# Helix by Helix Against a Sulfur Carrier Protein

The target is the molybdopterin synthase sulfur carrier subunit from Thorarchaeota archaeon.

Target sequence: MKVKVKFFAHLSELTGKKPVFEVDVEEGATVSMLLDSLLVDRRIRDALLDENQEIRSNITVLKNGREIKLLAGMETKLSHGDELAVFPMLVGGR

Starting binder: SIPALVERVARLSGDEGADEAIKILRGMDDDEQPELLYQVASRLSAEGRVDDIKAILRALEATPGVVSPETLRMFRTLVAQAIIAHQ

Backbone model:
């Protein structure tokens, strides 16, 4: 099944891929399984995950516009045509 | 280019900036709309302009179909993050 992935801001430069790309995954795959296929690059893994293999607090991951933390987190299931957005949390200003 | 479009929105405030954002989004490919909205929200949040981000959300909700449901949900998340960042 195909899942569209979009990296934003400086994250798009770390992948070596276009900022928007499709990933083929097994039927029934989770966010964790999809990210494993992308995280072979240590710099990308270090940017997204902490040492416990959990999403860093400054990184937002959305499935179809909904934060995975409000779903099943890394165990959130994927379906064909799903869209993942990955971006740094907005910062405050003056 | 997206940076130039971000500047067109960011140099306006309130409803004027929101109306400009809607105009730009209507002429933009669906795949580029989330990037524009992320960069505008990021710029405005960094400048402390939470009310300007909220004005864009109001305009998006008042003008159904300008962006996909997924992109609208992403923008709601960005608004929530901007609010929290300025508490």
């Amino acid at each position: 099944m195909k899942v569209k992935v979009k990296f934003f801001a400086h994250l798009s430069e770390l992948t070596g891929k276009k900022p928007v790309f499709e990933v083929d995954v097994e039927e029934g795959a989770t966010v964790s399984m999809l990210l494993d296929s992308l995280l072979v690059d240590r710099r990308i893994r270090d940017a997204l995950l902490d040492e416990n293999q959990e999403i860093r607090s400054n990184i937002t991951v959305l499935k179809n516009g909904r934060e995975i933390k409000l779903l099943a987190g890394m165990e959130t299931k994927l379906s064909h045509g799903d869209e993942l957005a990955v971006f740094p949390m907005l910062v405050g200003g003056r | 280019s997206i940076p130039a479009l971000v500047e067109r929105v960011a140099r306006l405030s309130g409803d004027e900036g929101a109306d400009e954002a809607i105009k730009i989004l209507r002429g933009m490919d669906d795949d580029e709309q989330p990037e524009l909205l992320y960069q505008v929200a990021s710029r405005l949040s960094a400048e402390g302009r939470v009310d300007d981000i909220k004005a864009i959300l109001r305009a998006l909700e008042a003008t159904p179909g300008v962006v996909s449901p997924e992109t609208l949900r992403m923008f709601r998340t960005l608004v929530a993050q901007a609010i929290i960042a300025h508490q």

Structures and outcomes here are computed, not measured: each effect comes from comparing how a structure prediction model scored the interfaces.

## The surface around Leu90 and Phe87

The first variant was A41G/E47Q, both on the binder's helix 3. Ala41 only grazed the target's Leu90, and Glu47 had no steady contact with the target. Were the binder to take on this pair, the predicted result would be no real change in binding, so the starting design remained the parent. Gly41 still only grazed Leu90, and Gln47 still had no steady partner. Neither position was doing much to begin with, which probably explains the quiet result.

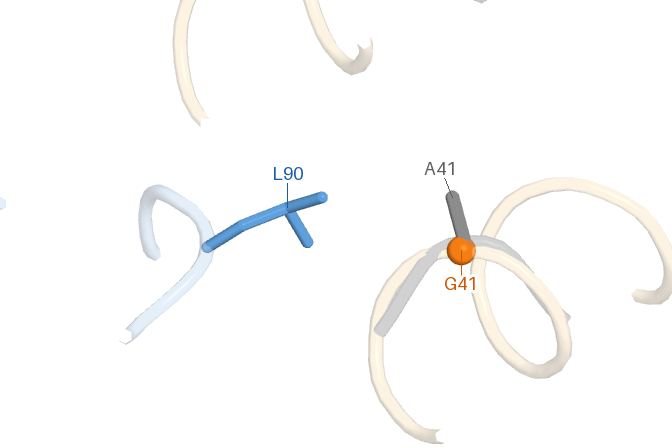
Close-up of A41G beside the target's Leu90, with the old side chain in gray, the new one in orange and the target's residue in blue. In every panel, a dashed line is a polar contact in that particular model; the text counts only contacts that most of the models share.

Next came Y38F/L78V. Tyr38, on helix 3, packed against the target's Phe8, Ala9, Phe87 and Leu90 and hydrogen-bonded to the backbone of Pro88. Leu78, on helix 5, packed on Phe87 and Leu90. Following Y38F/L78V, the binder was predicted to bind far more weakly, and the parent stayed. Phe38 kept most of the packing but lost the hydrogen bond, while Val78 held both of its old contacts. The binder's Gln81 also lost its contacts with Met89 and the backbone of Leu90. Losing the tyrosine's hydroxyl is a likely part of the cost, though the pair was never split.

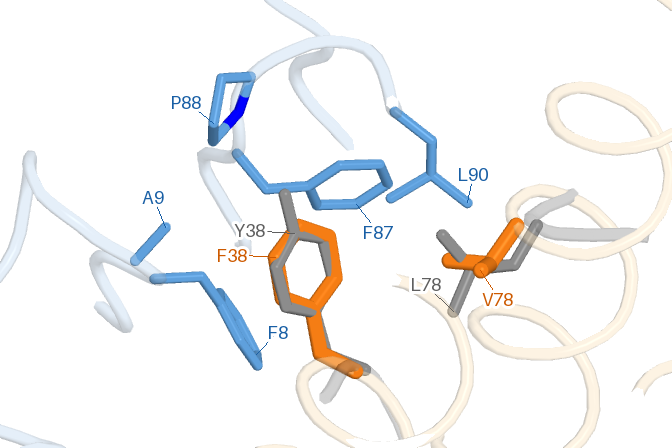
Close-up of Y38F and L78V with the target's Phe8, Ala9, Phe87, Pro88 and Leu90.

## From the Asn64 loop to the end of the chain

R73M/Q81N changed two helix 5 residues. Arg73 hydrogen-bonded to the backbone of the target's Asn64 and packed on Gly65 and Arg66, despite the like charge of Arg66. Gln81 hydrogen-bonded to Thr60 and to the backbone of Leu90, and packed on Met89. The R73M/Q81N variant was predicted to bind much worse than the parent, which was kept. Met73 still packed on Gly65 and Arg66 but had no hydrogen bond, and Asn81 was left with only packing on Leu90. Lost polar contacts at both sites probably contributed.

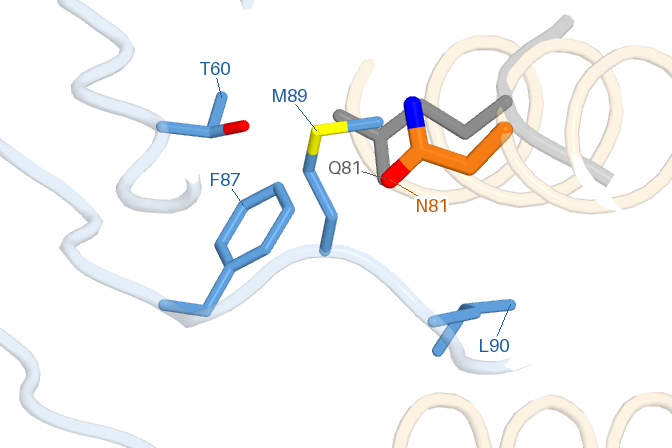
Close-up of Q81N with the target's Thr60, Phe87, Met89 and Leu90.

A41D/A82I followed, with one replacement on helix 3 and one on helix 5. Both alanines barely reached the target's Leu90. Swap in A41D/A82I and the binder ended up, by prediction, much weaker, so the parent was unchanged. Asp41 still only brushed Leu90, while Ile82 packed against it. Meanwhile the binder's Ser45 lost its packing on Leu90 and its hydrogen bonds to Val91 and Gly93. The added charge or the added bulk may have disturbed this edge, but the pair doesn't show which.

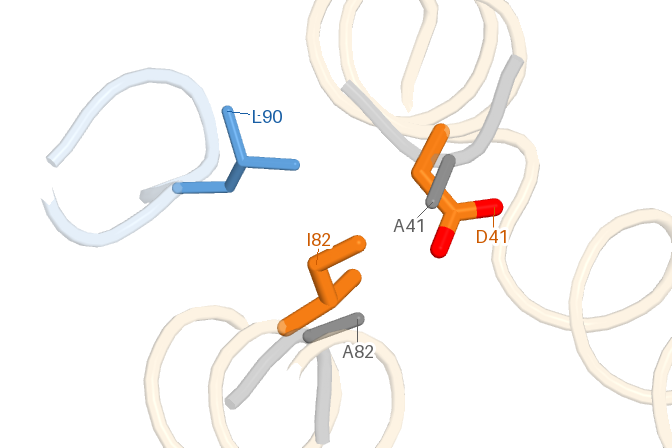
Close-up of A41D and A82I beside the target's Leu90.

Then Q81L/A85M, both on helix 5. Gln81 had the contacts with Thr60, Met89 and Leu90 already described, and Ala85 lightly touched the target's Leu90, Val91 and Gly92. With Q81L/A85M, predicted binding weakened sharply, and the parent stayed in place. Leu81 only grazed Glu67 and Leu90, while Met85 packed on Val91. Leucine cannot form the hydrogen bonds that glutamine made, a plausible source of some of the loss.

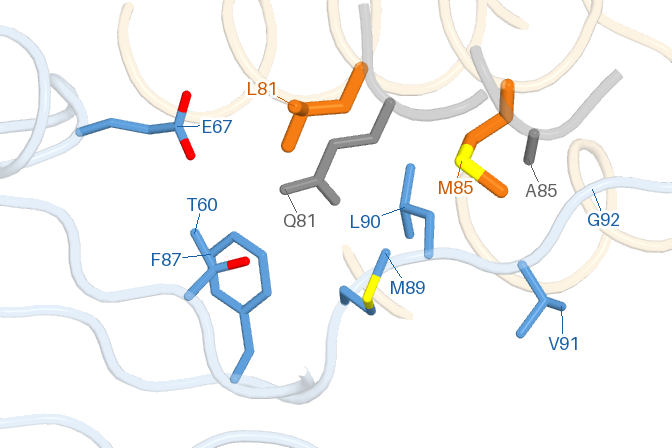
Close-up of Q81L and A85M with the target's Thr60, Glu67, Phe87, Met89, Leu90, Val91 and Gly92.

## Between the phenylalanine patch and Lys6

M74F/H86N also fell on helix 5. Met74 packed on the target's Phe8, Leu62 and Phe87. His86 packed on Gly92 and hydrogen-bonded to the backbone of Gly93. The predicted call on M74F/H86N was that it enhances binding, and this variant became the new parent. Phe74 and Asn86 kept every contact of the residues they replaced. Nearby, the backbone of the binder's Ala46 gained a hydrogen bond with the backbone of Val91, and Ala85 now packed on Val91. Phenylalanine is a natural match for a greasy patch, but the contacts don't show which replacement helped.

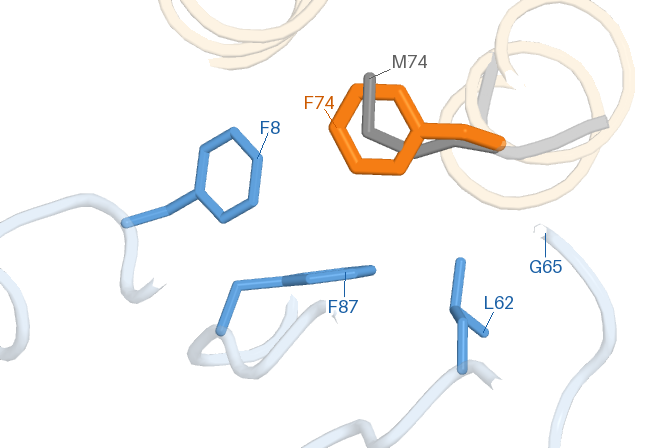
Close-up of M74F with the target's Phe8, Leu62, Gly65 and Phe87.

On the new parent, E35V/A41I changed helix 3. Glu35 formed a salt bridge with the target's Lys6, and Ala41 barely met Leu90. Were the binder to take on E35V/A41I, the predicted result would be a loss of binding, so the parent held its place. Val35 only brushed Phe8, while Ile41 packed on Leu90; Ser45 and Gln81 of the binder both lost packing on that same leucine. At position 35, the likely problem is that valine gave up a charge pairing and gained little contact in return.

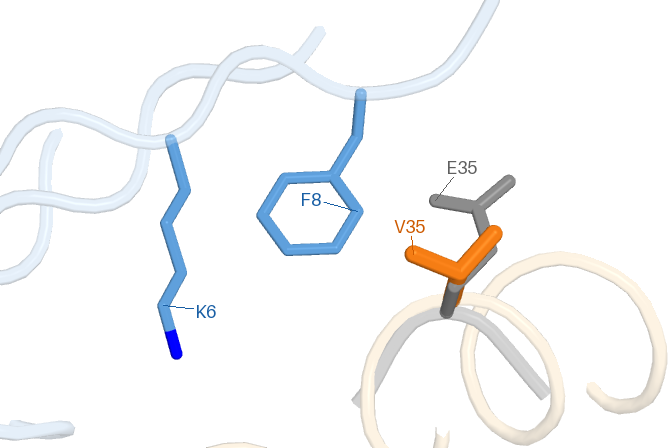
Close-up of E35V with the target's Lys6 and Phe8.

Y38V/F74T touched both helices. Tyr38 had its broad packing and its hydrogen bond to the backbone of the target's Pro88, and Phe74 packed on Phe8, Leu62 and Phe87. Following Y38V/F74T, the binder was predicted to bind far more weakly, and the parent was retained. Val38 packed only on Phe8, and Thr74 only on Leu62. The salt bridge from the binder's Glu35 to Lys6 went too. Two large aromatic side chains had given way to small ones, which probably left the target's hydrophobic patch poorly covered.

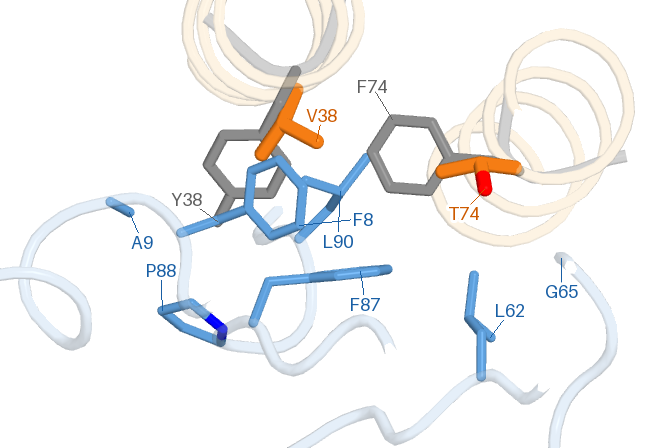
Close-up of Y38V and F74T with the target's Phe8, Ala9, Leu62, Gly65, Phe87, Pro88 and Leu90.

L78Q/Q81N returned to helix 5. Leu78 packed on the target's Phe87 and Leu90. Gln81 hydrogen-bonded to Thr60 and the backbone of Leu90, and packed on Met89 and Leu90. The L78Q/Q81N variant was predicted to bind worse, and the parent stayed. Gln78 kept Phe87 but lost Leu90, while Asn81 kept only its packing on Leu90. A polar side chain is a poorer match for Phe87 and Leu90 than leucine, so L78Q may have contributed, alongside the hydrogen bonds lost at 81.

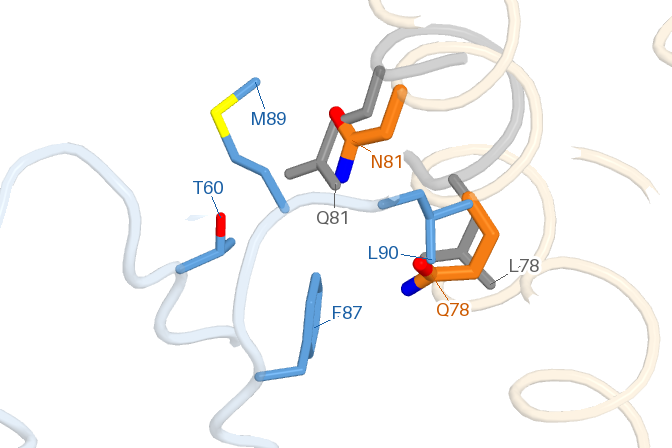
Close-up of L78Q and Q81N with the target's Thr60, Phe87, Met89 and Leu90.

Y38M/S45N was a helix 3 pair. Tyr38 had the same contacts as before. Ser45 packed on the target's Leu90, hydrogen-bonded to the backbone of Val91 and shared a backbone-to-backbone hydrogen bond with Gly93. Swap in Y38M/S45N and the binder ended up, by prediction, much weaker, leaving the parent as it was. Asn45 kept all of the serine's contacts. Met38 packed only on Phe8 and Phe87, with no hydrogen bond to Pro88, which makes position 38 the likelier source of the loss, though not a proven one.

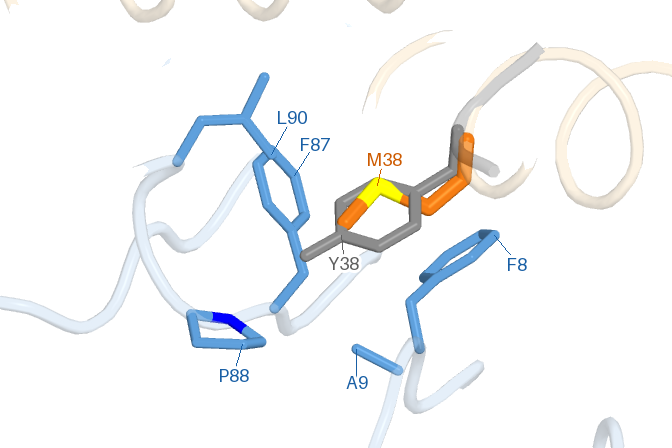
Close-up of Y38M with the target's Phe8, Ala9, Phe87, Pro88 and Leu90.

## Helix 5 from Leu62 to Val91

In F74Y/N86I, Phe74 started out packed on the target's Phe8, Leu62 and Phe87, and Asn86 packed on Gly92 with a hydrogen bond to the backbone of Gly93. With F74Y/N86I, predicted binding weakened greatly, and the parent was kept. Tyr74 merely grazed Phe8, Leu62 and Gly65, and Ile86 brushed Gly92, Gly93 and Arg94 without a hydrogen bond. The binder's Glu35 also lost its salt bridge with Lys6. A polar hydroxyl probably sits poorly against this greasy patch, and isoleucine cannot replace asparagine's hydrogen bond.

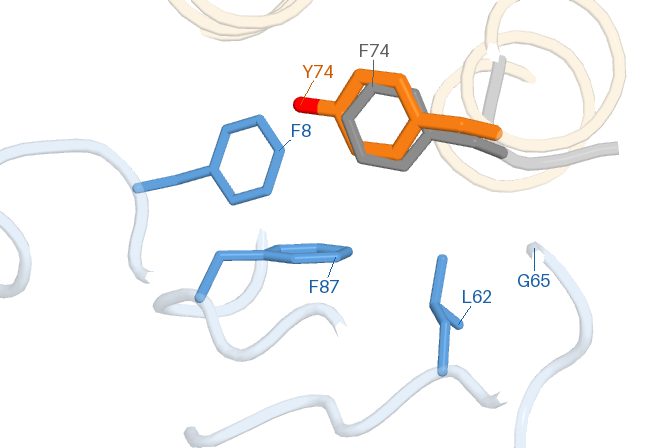
Close-up of F74Y with the target's Phe8, Leu62, Gly65 and Phe87.

F74L/A85Y kept to the same helix. Phe74 had the contacts just given, and the binder's Ala85 packed on the target's Val91. The predicted call on F74L/A85Y was a large reduction in binding, so the parent remained. Leu74 still packed on Phe8, Leu62 and Phe87, but Tyr85 packed on Met89 instead of Val91. Two contacts elsewhere disappeared: the salt bridge from the binder's Glu35 to Lys6 and the backbone hydrogen bond between Ala46 and Val91. The bulk of Tyr85 is a reasonable suspect.

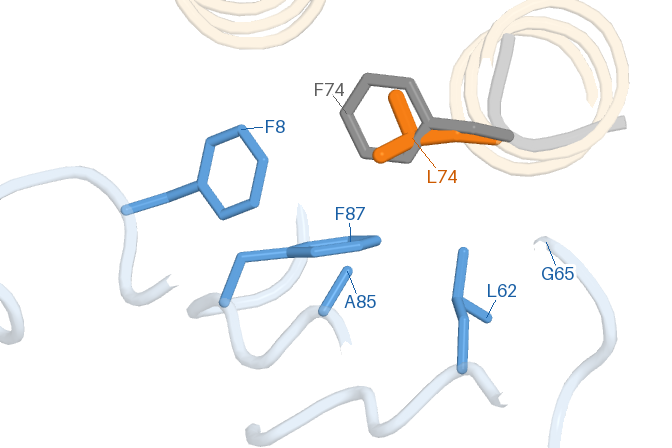
Close-up of F74L with the target's Phe8, Leu62, Gly65, Ala85 and Phe87.

F74L/A85Q repeated the leucine but put glutamine at 85, where the parent's Ala85 packed on the target's Val91. Were the binder to take on F74L/A85Q, the predicted result would be about the same binding, and the parent was not replaced. Leu74 again kept all of the phenylalanine's contacts, and Gln85 packed on Met89. This variant and the previous one differed only at position 85, so with Leu74 in place, tyrosine there was predicted to be much worse than glutamine.

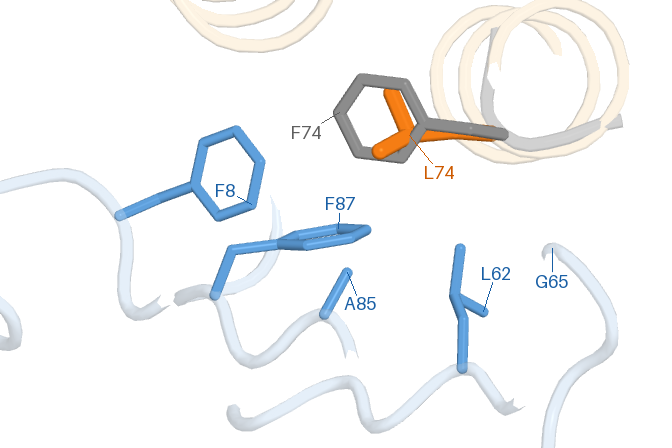
Close-up of F74L, here paired with A85Q, with the target's Phe8, Leu62, Gly65, Ala85 and Phe87.

L78F/Q81I came next. Leu78 packed on the target's Phe87 and Leu90, and Gln81 had its hydrogen bonds to Thr60 and the backbone of Leu90 as well as packing on Met89 and Leu90. Following L78F/Q81I, the binder was predicted to bind more weakly, and the parent stayed. Phe78 packed on Phe8 and Phe87 but let go of Leu90, while Ile81 packed only on Phe87. The salt bridge from the binder's Glu35 to Lys6 was lost as well. Isoleucine's inability to hydrogen-bond through its side chain probably accounts for part of this.

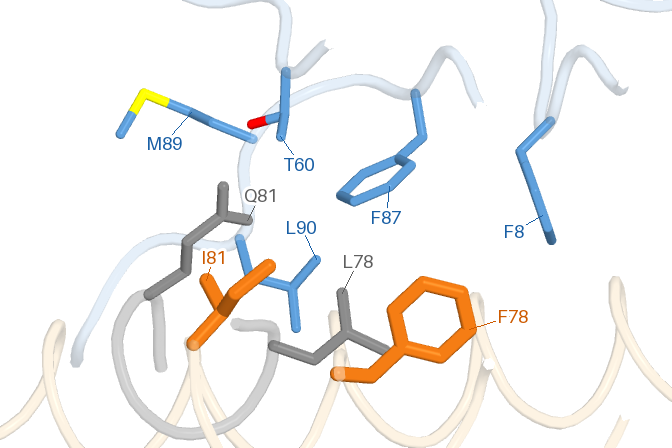
Close-up of L78F and Q81I with the target's Phe8, Thr60, Phe87, Met89 and Leu90.

## Lys6 and its neighbors

E35D/L78F joined the two helices again. Glu35 formed its salt bridge with the target's Lys6, and Leu78 packed on Phe87 and Leu90. The E35D/L78F variant was predicted to bind much worse than the parent, which was kept. Asp35 hydrogen-bonded to the backbone of Ala9 instead of pairing with Lys6. Phe78 packed on Phe8, Phe87 and Leu90, yet the binder's Arg73 lost its hydrogen bond to Asn64. Aspartate's shorter side chain may explain the lost salt bridge, but the contacts don't separate the two replacements.

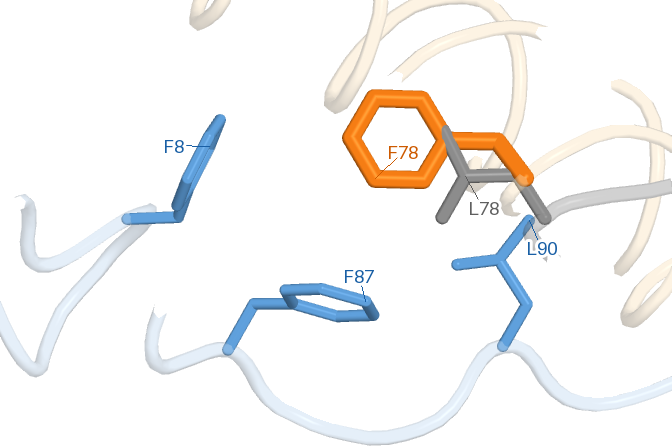
Close-up of L78F with the target's Phe8, Phe87 and Leu90.

P34S/E35F changed neighbors on helix 3. Pro34 packed on the target's Phe8, and Glu35 held the salt bridge with Lys6. Swap in P34S/E35F and the binder ended up, by prediction, stronger, so this variant became the new parent. Ser34 kept Phe8 and added a hydrogen bond to Lys6, while Phe35 packed on Phe8, Pro19 and Val20. The binder's Asp30 and Asp31 now formed salt bridges with Lys6. It seems likely that phenylalanine gained hydrophobic contact while the aspartates made up for the lost charge pairing.

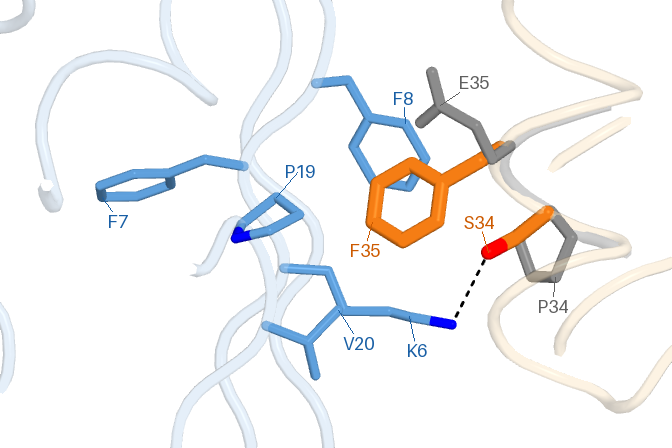
Close-up of P34S and E35F with the target's Lys6, Phe7, Phe8, Pro19 and Val20.

## The Asn64 loop and the side by Glu83

R73V/N86F tested helix 5 on the new parent. Arg73 hydrogen-bonded to the backbone of the target's Asn64 and packed on Gly65 and Arg66. Asn86 packed on Gly92 and hydrogen-bonded to the backbone of Gly93. With R73V/N86F, predicted binding weakened greatly, and the parent stayed. Val73 packed only on Gly65, and Phe86 merely grazed Arg94. Neither new side chain can hydrogen-bond, a probable factor at both ends of the helix.

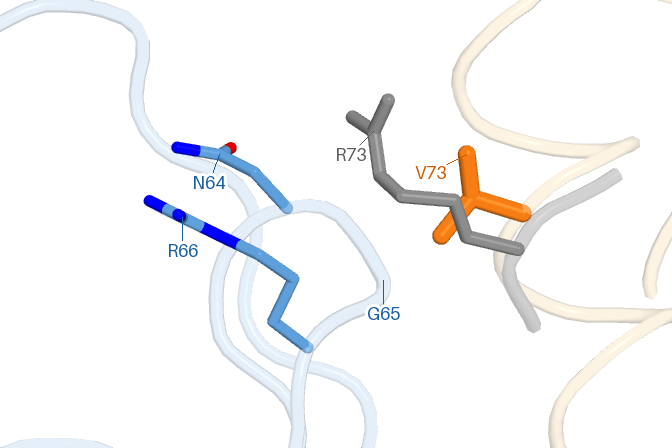
Close-up of R73V with the target's Asn64, Gly65 and Arg66.

D30H/E70D paired a helix 3 replacement with one on helix 5. Asp30 formed a salt bridge with the target's Lys6 but lay near the like-charged Glu83, and Glu70 packed on Asn64. The predicted call on D30H/E70D was that it does essentially nothing to binding, so the parent was unchanged. His30 hydrogen-bonded to Glu83, and Asp70 still packed on Asn64. The new hydrogen bond may have offset the lost salt bridge.

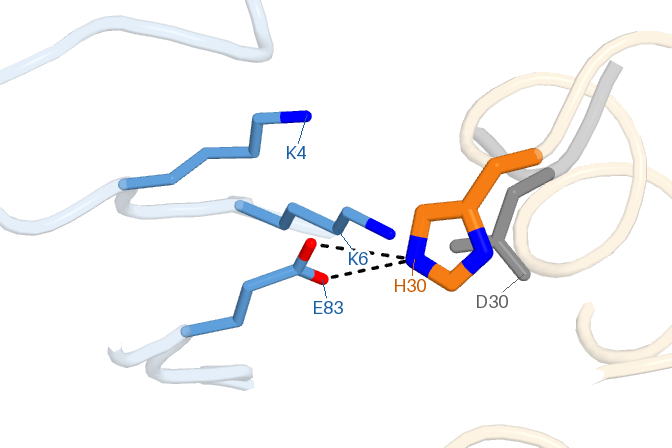
Close-up of D30H with the target's Lys4, Lys6 and Glu83.

In R73W/N86H, Arg73 and Asn86 began with the same contacts as in the parent's earlier test at these positions. Were the binder to take on R73W/N86H, the predicted result would be a large loss of binding, and the parent was kept. Trp73 packed on the target's Asn64 and Gly65 without a hydrogen bond, and His86 packed only on Gly93. The whole binder also shifted, and its Asp31 lost its salt bridges with Lys4 and Lys6. Tryptophan's bulk and lack of charge may have contributed, but the shift blurs the cause.

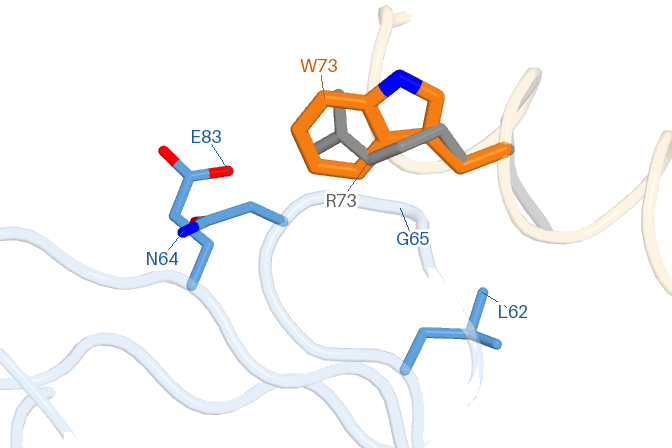
Close-up of R73W, with the old binder laid onto the new pose, and the target's Leu62, Asn64, Gly65 and Glu83.

## What this target wants from a binder

The best design overall was the P34S/E35F variant, which also carries M74F/H86N and is predicted to bind better than the start.

Final binder: SIPALVERVARLSGDEGADEAIKILRGMDDDEQSFLLYQVASRLSAEGRVDDIKAILRALEATPGVVSPETLRFFRTLVAQAIIANQ

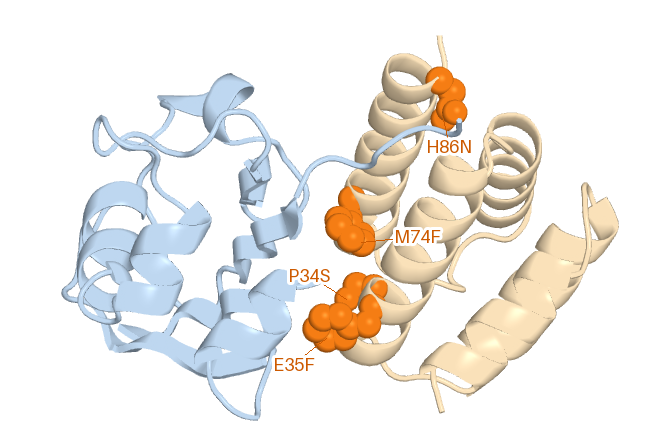
The whole final complex, with the target in pale blue, the binder in pale orange and the side chains that differ from the start as orange spheres.

The predictions favor a hydrophobic center with polar contacts around it. At the center, tyrosine suits position 38: phenylalanine, valine and methionine all came with large losses, though always in pairs. Position 74 wants a large, nonpolar side chain. Phenylalanine and leucine both served, while threonine and tyrosine appeared in much weaker variants. Leucine is the safest choice at 78, since valine, glutamine and phenylalanine brought no gain in any pair.

Around that center, keep Arg73 for the Asn64 loop and Gln81 for Thr60 and Leu90. Every replacement tried at either position came with a loss, even when some packing survived. Asparagine suits position 86, near Gly92 and Gly93; greasy isoleucine and phenylalanine fared badly there in pairs. Position 85 accepts alanine or, alongside Leu74, glutamine, but tyrosine looks too much.

Near Lys6, the favored combination is Ser34 and Phe35 with acidic residues at 30 and 31, although histidine at 30 was tolerated in its pair. Avoid giving up the charge at 35 without gaining real hydrophobic contact, as valine did. Finally, be wary of adding charge or bulk at 41 and 82 near Leu90, where the evidence comes only from pairs.